# Swapping Residues on a Nanobody Against a DUF1249 Protein

The target is a DUF1249 domain-containing protein from Gammaproteobacteria, and the sequence shown may be one domain of it. Structures and binding outcomes alike are computed, not measured, so read every verdict below as a prediction.

Target sequence: MSHTIQRRHIHDLRRLHEVNYQLVMQLIPDMLNMGDAAVSRVREGDDLHLQIIERSPYTTALSLTHHFQAGSIRLPVPDLWLRVYHDVCVAEAIAQLDGNSPAHARAYDWHEGLDTDIKRKLNIFTEKWLRHCLQQGHSFHS

Starting binder, a nanobody numbered sequentially along the chain: DVQLVESGGGLVQPGGSLRLSCAASESDISFYYMAWYRQGPGEQRELVAVIMRNNSTVYADSVKGRFTISRDNAKNMVYLLMSNLRPEDTAVYYCNRLLFDPWGQGTQVTVSS

The two are predicted to dock like this:
Amino acid sequence: MSHTIQRRHIHDLRRLHEVNYQLVMQLIPDMLNMGDAAVSRVREGDDLHLQIIERSPYTTALSLTHHFQAGSIRLPVPDLWLRVYHDVCVAEAIAQLDGNSPAHARAYDWHEGLDTDIKRKLNIFTEKWLRHCLQQGHSFHS
Amino acid sequence: DVQLVESGGGLVQPGGSLRLSCAASESDISFYYMAWYRQGPGEQRELVAVIMRNNSTVYADSVKGRFTISRDNAKNMVYLLMSNLRPEDTAVYYCNRLLFDPWGQGTQVTVSS
């Protein structure tokens, strides 16, 4: 019983990373062959900004920033840093920056990202947000 | 998933104050942007306030200086302290995770002499 309760309260992080990979590759189908910056604009939604931060033989690091606005409120959020591992088909969100300096926040979040529960919760949020972006019609096509 | 229940509304005189509460059914609101919206009679729903993960806050121009959004992640609560209330603040107030949730029942605020 206690093992079942723990499994019910713990989201499978590996499966979550596999789902997020599928979602991010739907959103950015030409990730490996595109430039380092792009904007996705949709008719009824806020712009989504992509920056490729780092390219390695099997890994891509990128940021996605939603330029949210509603009425007089304007926010560059969510602002997420993702790492995509092409060789094993997983993607993980490693930081939620919300307009803070990416360089300093990224380094700090790396050390604090050892907490598995925090990583799990961030990646659950990321799945919901990626699905939202896709439902709004966002895509980065080169 | 998350259920959000608004409370604390009521009838108040112009210039008065109210504190609205929003209770979440799950303990995981800390990674979300939490927001208050309102909808007046015959009007479109409008975003009033947002609180971010780091507790920074943003407000609609119509309520700046009068309303304060806050949250208590340990209790899964979001609050809206409304001061110097005006008749045009009369509306049903809704709590929501920014971008994601279906609307709850809301809580009615009526500002009238």

## L to T at position 99

L99 sits in the binder's CDR3 loop, where its greasy side chain rests against the target's F68 and P78. The swap puts in a smaller side chain that carries a hydroxyl. True or false: with L to T at position 99, the binder no longer binds the target as well as the template does.

False; the mutant is predicted to bind better, and T99 is carried into the template. T99 touches the target's H66, F68 and V77, and its backbone hydrogen-bonds to the target's H132. Nearby, the binder's F31 picks up Q96 and F125 on the target while giving up I118. The likely gain is a closer fit of this stretch of CDR3, since threonine offers less greasy surface than leucine but here reaches more of the target.

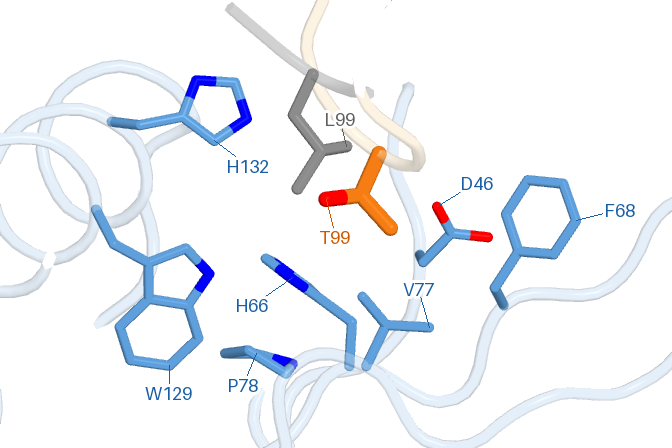
L to T at position 99, with the old side chain in gray, the new one in orange and target residues including H66, F68, V77 and H132 in blue. Here and below, any dashes link polar atoms that lie close in one sampled model; the description keeps to bonds found in a majority of the models.

## R to T at position 53

R53, in the binder's CDR2 loop, is busy. It forms a salt bridge with the target's D98, hydrogen-bonds to the backbone of P78, and lies against P78 and Q96. I would be grateful to learn whether the mutant with R to T at position 53 is expected to keep, gain or lose binding to the target.

It is likely to lose binding, so the template keeps R53. T53 still hydrogen-bonds to the target's D98, through both side chain and backbone, and the neighboring N54 of the binder also reaches D98. What goes missing is the positive charge opposite D98 and the contact with P78 and Q96. Losing that charge pairing is the probable cost.

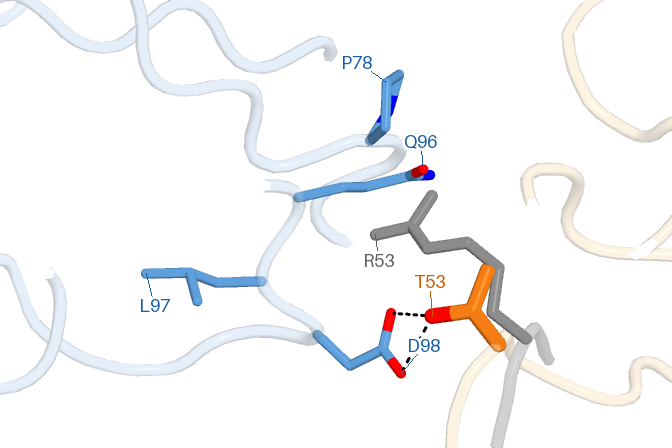
R to T at position 53, drawn with the target's P78, Q96, L97 and D98.

## R to S at position 53

The same arginine, with the same salt bridge to the target's D98 and the same contacts with P78 and Q96, now gives way to serine, which is smaller still. Does R to S at position 53 render the binder less effective at binding the target?

Yes, less effective, by prediction, and R53 stays in the template. S53 hydrogen-bonds to the target's Q96 and D98, so polar contact survives. The salt bridge does not, nor does the reach to P78, and the binder's F31 loses its contact with Q96. As with threonine, a short neutral side chain probably can't make up for a long charged one facing an aspartate.

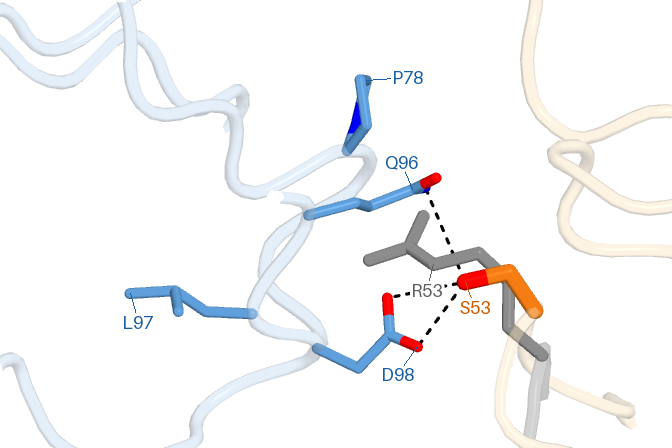
R to S at position 53, drawn with the target's P78, Q96, L97 and D98.

## D to Y at position 28

D28 lies in the binder's CDR1 loop and makes only slight contact with the target's K121. Tyrosine is far larger, aromatic and uncharged. Which direction does predicted binding move with D to Y at position 28?

Downward, and the template keeps D28. Y28 does find partners: it hydrogen-bonds to the target's D115 and lies against I118 and K121. But the whole binder settles differently. F31 loses the target's F125, Y33 loses L75 and T99 loses F68, while D1 and E26 of the binder gain salt bridges with the target's K128 and K121. The new contacts seem not to repay the disturbance, perhaps because so bulky a ring pushes the loop out of place.

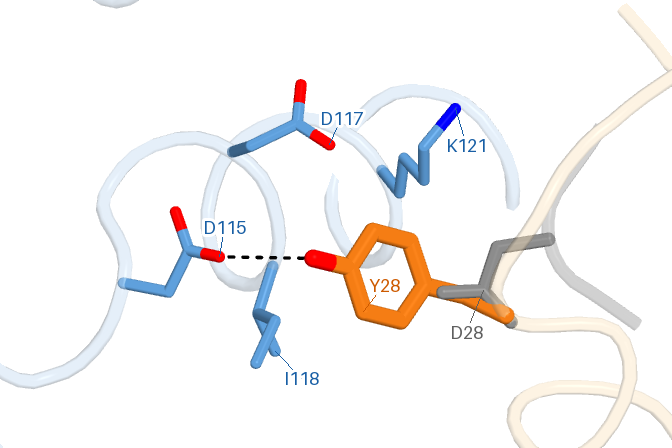
D to Y at position 28, with the old binder laid onto the new pose and the target's D115, D117, I118 and K121 shown.

## F to T at position 100

F100, in the binder's CDR3, lays its aromatic ring against the target's W129 and H132. If we introduced F to T at position 100, should we expect the binder to improve?

No, expect a large decline; F100 stays. T100 has no lasting contact with the target, and the neighboring T99 loses both its contact with F68 and its backbone hydrogen bond to H132. The small gain of V77 by the binder's L98 is little compensation. Threonine is probably too small and too polar to replace a ring among aromatic neighbors.

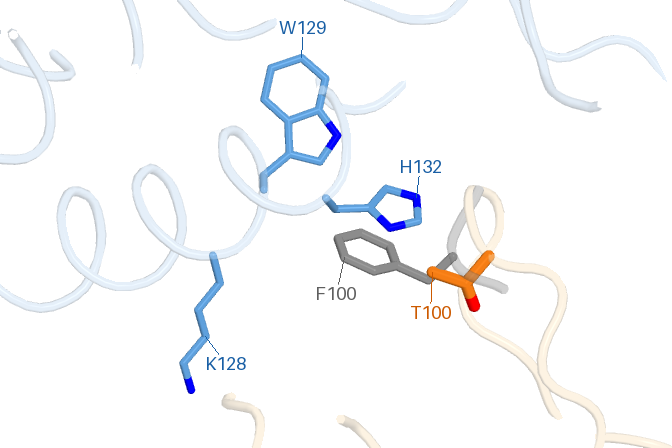
F to T at position 100, drawn with the target's K128, W129 and H132.

## T to N at position 99

T99 touches the target's H66, F68 and V77, and its backbone hydrogen-bonds to H132. Asparagine is slightly larger and more polar. True or false: with T to N at position 99, the binder no longer binds the target as well as the template does.

True; it is predicted to bind less well, and T99 remains. N99 keeps only a glancing contact with the target's H132. Elsewhere, the binder's Y33 reaches P78 and D98 but gives up L75. A likely reason is that asparagine's amide suits the greasy surface of F68 and V77 poorly.

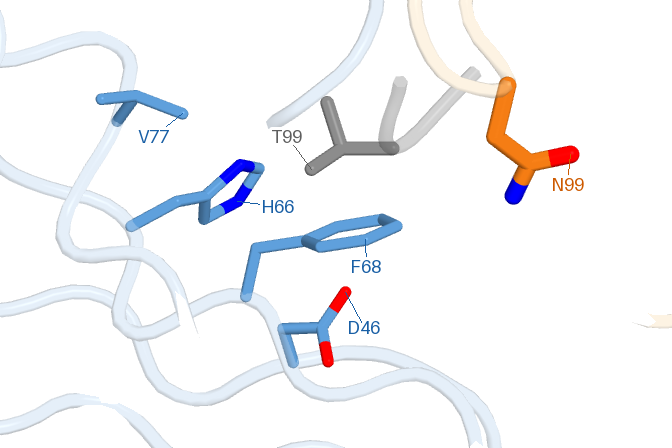
T to N at position 99, drawn with the target's D46, H66, F68 and V77.

## L to F at position 98 with F to I at position 100

Two CDR3 residues of the binder change together. L98 rests on the target's F68, and F100 on W129 and H132. The mutant moves the aromatic ring from position 100 to position 98. I would be grateful to learn whether it is expected to keep, gain or lose binding to the target.

It is likely to lose binding, and neither swap is kept. On paper the local contacts grow: F98 touches the target's F68, L75 and V77, and I100 touches F125, K128, W129 and H132. Yet the binder shifts, F31 loses Q96 and F125, and the binder's positively charged R97 comes close to the target's K128. That repulsion may contribute, but the pair can't be separated into its two parts.

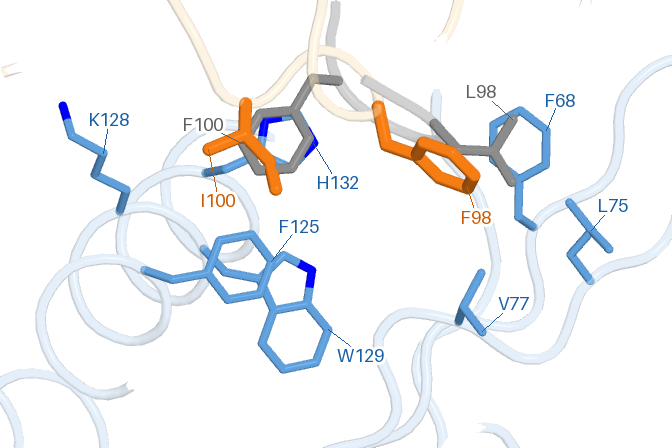
L to F at position 98 and F to I at position 100, drawn with target residues including F68, L75, V77, F125 and W129.

## S to R at position 27 with Y to V at position 59

S27, in CDR1, sits at the fringe of the interface and only grazes the target's K128. Y59, in CDR2, has a similarly light touch on I73. Does this pair of swaps render the binder less effective at binding the target?

Yes, far less effective, by prediction; the template keeps S27 and Y59. R27 settles on nothing in the target, and V59 has the same light touch on I73 as before. The binder's F31 loses its backbone hydrogen bond to Q96 and its contact with F125. The bulk of arginine may fit badly at this edge, though the mutant alone can't say which swap does the harm.

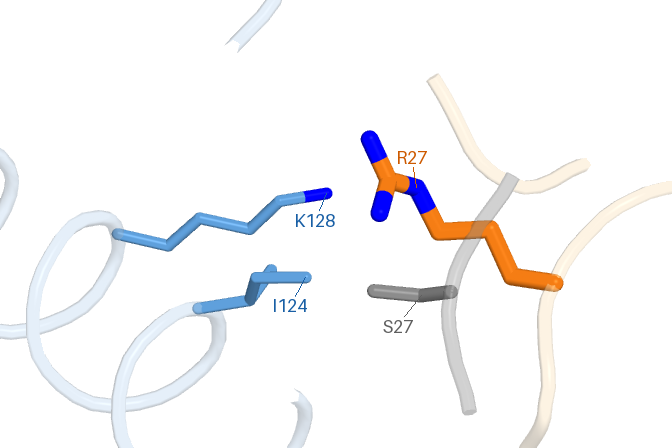
S to R at position 27, drawn with the target's I124 and K128.

## S to Y at position 27

Here position 27 changes by itself. The old serine is small and only grazes the target's K128; the new tyrosine is large and aromatic. Which direction does predicted binding move with S to Y at position 27?

Downward, and by a wide margin, so S27 stays. The model doesn't settle on a trustworthy placement for this mutant, so there are no new contacts to read. The plausible inference is one of size: a large side chain seems hard to accommodate here.

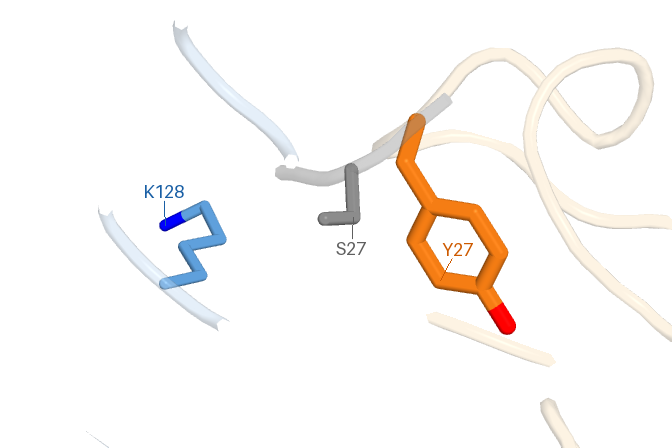
S to Y at position 27, drawn with the target's K128.

## Y to K at position 33 with R to Y at position 53

Y33, in CDR1, lies against the target's L75 and V77 and hydrogen-bonds to D98. R53, in CDR2, pairs with D98 and also touches P78 and Q96. If we introduced both swaps, should we expect the binder to improve?

No, expect a large decline; both old residues stay. K33 keeps one hydrogen bond, to the backbone of the target's P76, and loses its contact with L75 and V77. Y53 hydrogen-bonds to the backbone of P78 and to Q96, but the salt bridge with D98 is gone. Lysine's charge is probably a poor match for greasy L75 and V77, though the share owed to each swap is unresolved here.

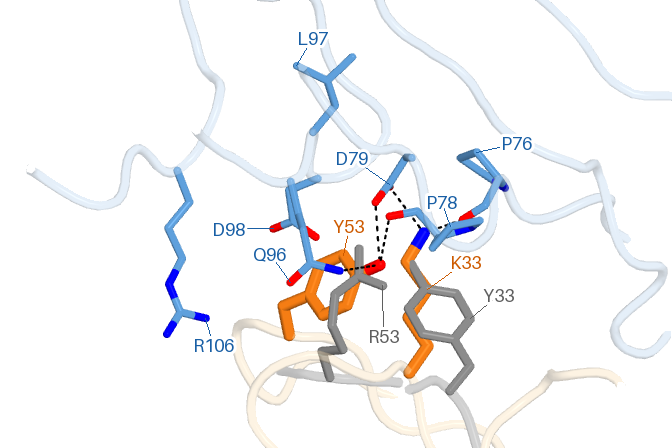
Y to K at position 33 and R to Y at position 53, drawn with target residues including P76, P78, Q96 and D98.

## Y to Q at position 32

Y32, in CDR1, sets its ring against the ring of the target's F125. Glutamine is polar and has no ring. True or false: with Y to Q at position 32, the binder no longer binds the target as well as the template does.

True; it is predicted to bind less well, and Y32 stays. Q32 still touches the target's F125, and the binder's F100 now reaches F125 too. But the binder shifts, F31 loses Q96 and F125, and Y33 loses L75. The swap probably costs a favorable pairing of aromatic rings.

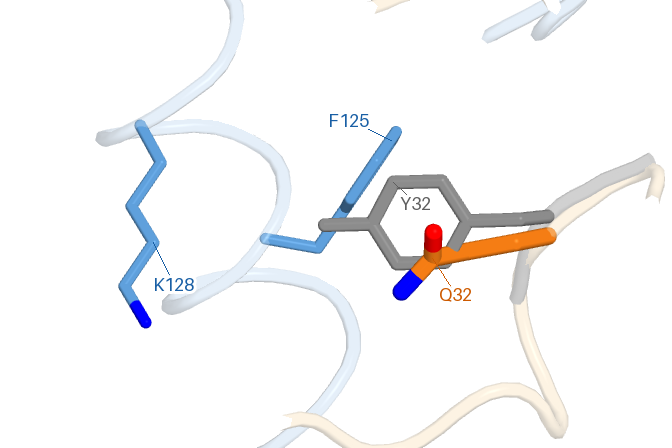
Y to Q at position 32, drawn with the target's F125 and K128.

## T to M at position 99

T99 touches the target's H66, F68 and V77, with a backbone hydrogen bond to H132. Methionine is longer, flexible and greasy. I would be grateful to learn whether the mutant with T to M at position 99 is expected to keep, gain or lose binding to the target.

It is likely to lose binding, and T99 remains. M99 keeps the backbone hydrogen bond, still touches the target's H66 and F68, and exchanges V77 for H132. Farther off, the binder's F31 loses its contacts with Q96 and F125, while Y33 gains P78, Q96 and D98. These contacts don't clearly explain the decline.

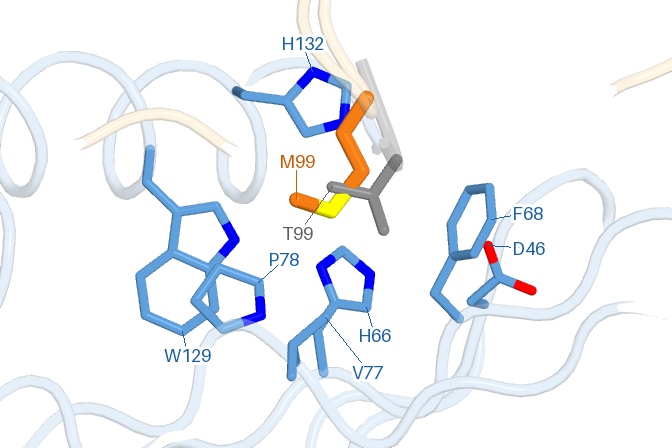
T to M at position 99, drawn with target residues including H66, F68, V77 and H132.

## V to I at position 58 with L to F at position 98

V58, in CDR2, rests on the target's I73, and L98, in CDR3, rests on F68. Both swaps add greasy bulk. Does the pair render the binder less effective at binding the target?

Yes, less effective, by prediction, and the template keeps V58 and L98. This comes despite wider contact: I58 touches the target's I73 and L75, and F98 touches F68, L75 and V77. Against that, T99 loses its backbone hydrogen bond to H132, and the binder's R97 sits near the like-charged K128. Extra bulk may be crowding the loop, but neither swap can be blamed alone.

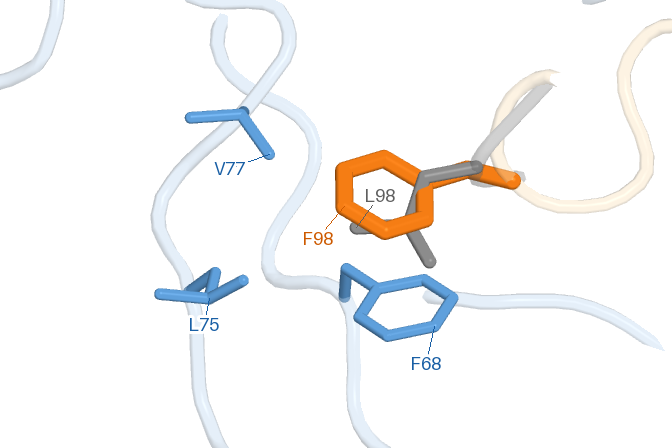
L to F at position 98, drawn with the target's F68, L75 and V77.

## Y to K at position 33

Now the lysine comes without a partner swap. Y33 lies against the target's L75 and V77 and hydrogen-bonds to D98. Which direction does predicted binding move with Y to K at position 33?

Downward, again by a wide margin, and Y33 stays. No reliable placement emerges, so the new contacts can't be read. The result does show that this swap is enough by itself for a large predicted loss. Exchanging an aromatic ring for a charged chain beside L75 and V77 is the likely fault.

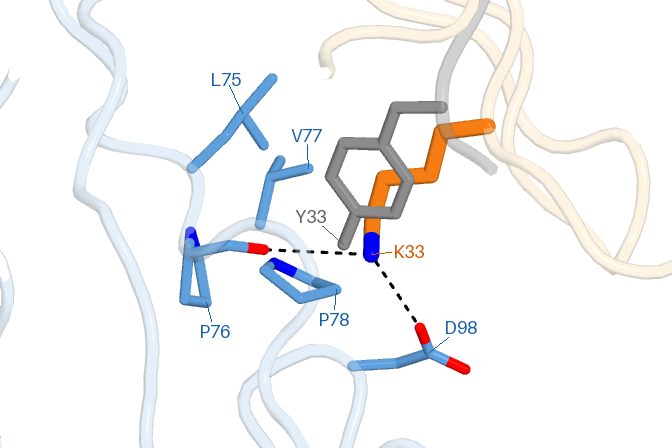
Y to K at position 33, drawn with the target's L75, P76, V77, P78 and D98.

## F to L at position 100 with D to Y at position 101

In CDR3, F100 rests on the target's W129 and H132, while D101 only brushes H132. If we introduced leucine and tyrosine here, should we expect the binder to improve?

No, expect a decline; F100 and D101 stay. L100 touches the target's F125, W129 and H132, and Y101 has light contact with D46 and H132. Still, the binder shifts and F31 loses its hold on Q96 and F125. Leucine is greasy but has no ring to set against aromatic neighbors, which may matter, though the effect of Y101 is mixed in.

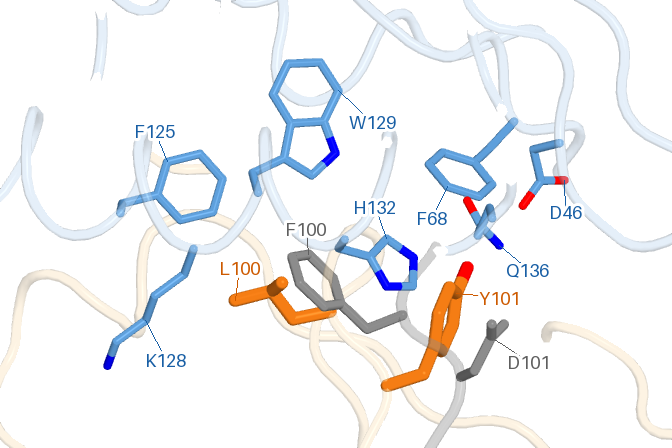
F to L at position 100 and D to Y at position 101, drawn with target residues including D46, F125, W129 and H132.

## F to I at position 31 with R to Y at position 53

F31, in CDR1, touches the target's Q96, K121, L122 and F125, and its backbone hydrogen-bonds to Q96. R53 holds its salt bridge with D98 and its contacts with P78 and Q96. True or false: with both swaps, the binder no longer binds the target as well as the template does.

True; it is predicted to bind far less well, and both old residues stay. I31 touches only the target's K121, and Y53 is left with Q96. Y33 also loses its hydrogen bond to D98. The smaller isoleucine and the lost positive charge could each contribute, in proportions this mutant can't reveal.

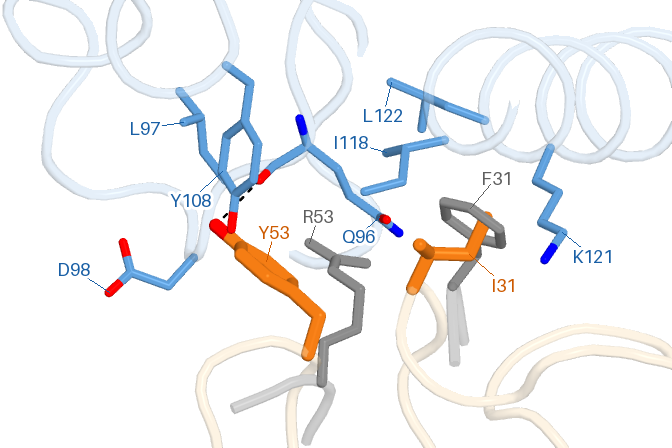
F to I at position 31 and R to Y at position 53, drawn with target residues including Q96, D98, K121 and L122.

## T to W at position 99

T99 touches the target's H66, F68 and V77, and its backbone hydrogen-bonds to H132. Tryptophan is the largest side chain of all, aromatic and mostly greasy. I would be grateful to learn whether the mutant with T to W at position 99 is expected to keep, gain or lose binding to the target.

It is likely to gain binding, and W99 enters the template. W99 spans the target's H66, F68, V77, P78, W129 and H132. The binder's F31 moves off Q96 and F125 and onto I118, much the same losses as with methionine, so those alone don't decide the outcome. The broad aromatic surface, set among aromatic and greasy target residues, is the likely source of the gain.

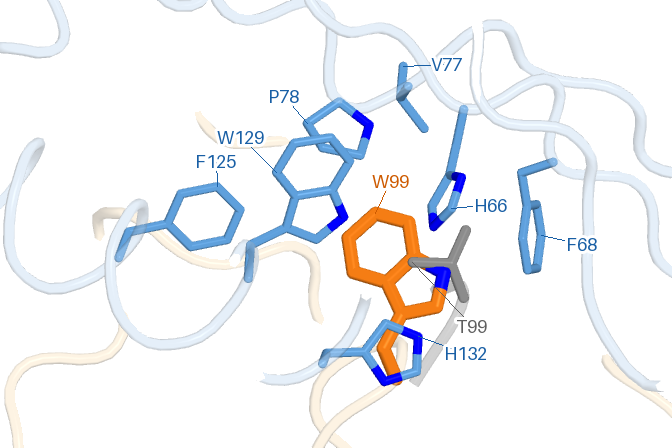
T to W at position 99, drawn with target residues including F68, V77, P78, W129 and H132.

## F to M at position 31 with R to T at position 53

In the template that carries W99, F31 lies against the target's I118, K121 and L122, and R53 hydrogen-bonds to Y108 rather than pairing with D98. Does this pair of swaps render the binder less effective at binding the target?

No, more effective, by prediction, and both swaps are carried forward. M31 touches the target's K121 and L122, and its backbone hydrogen-bonds to Q96. T53 hydrogen-bonds to D98 and touches Q96. R to T at position 53 lost ground earlier, but there the arginine had a salt bridge to give up. That difference may matter; how much M31 contributes is unknown.

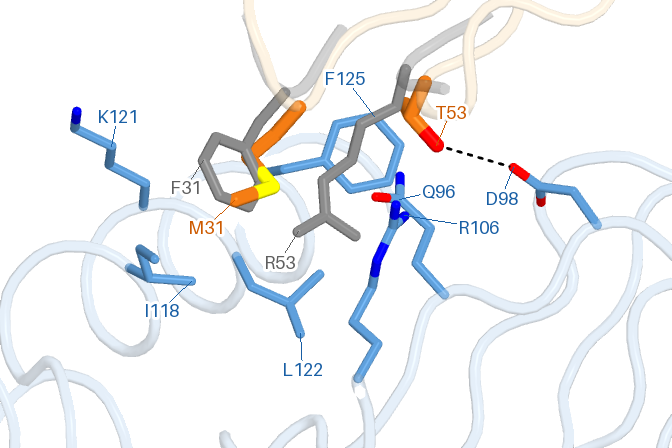
F to M at position 31 and R to T at position 53, drawn with target residues including Q96, D98, K121 and L122.

## The design after the last swap

The overall best is this last mutant, which differs from the starting binder by M31, T53 and W99. It is predicted to bind far better than the start.

Final binder: DVQLVESGGGLVQPGGSLRLSCAASESDISMYYMAWYRQGPGEQRELVAVIMTNNSTVYADSVKGRFTISRDNAKNMVYLLMSNLRPEDTAVYYCNRLWFDPWGQGTQVTVSS

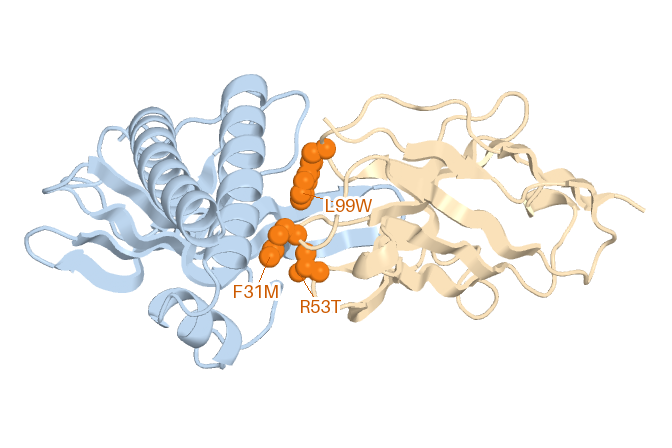
The whole final complex, with the target in pale blue, the binder in pale orange and the side chains that differ from the start as orange spheres.

## What this target wants from a binder

The predictions favor aromatic side chains in CDR3. At position 99, tryptophan does best, covering the target's H66, F68, V77, P78, F125, W129 and H132; threonine beats leucine, asparagine and methionine, so greasiness alone is no guide. At position 100, phenylalanine beside F125, K128 and W129 is worth keeping: threonine costs a great deal, and isoleucine and leucine came with losses, though each had a partner swap. Leucine at 98 suits F68, and phenylalanine there lost ground twice, always in company.

In CDR1, keep tyrosine at 33, which combines ring contact with hydrogen bonds to Q96 and D98, and avoid lysine. Keep tyrosine at 32 against F125. Aspartate at 28 suits positively charged K121, and serine at 27 is best left small.

Position 53 depends on its surroundings. Arginine is favored where it pairs with D98; threonine works in the final design, alongside M31 and W99. At 31, methionine is supported only as part of that pair, and isoleucine fared badly in another.

Finally, more contacts don't guarantee better predicted binding. Several mutants gained local contacts and still lost ground, often as the binder shifted or contacts elsewhere fell away.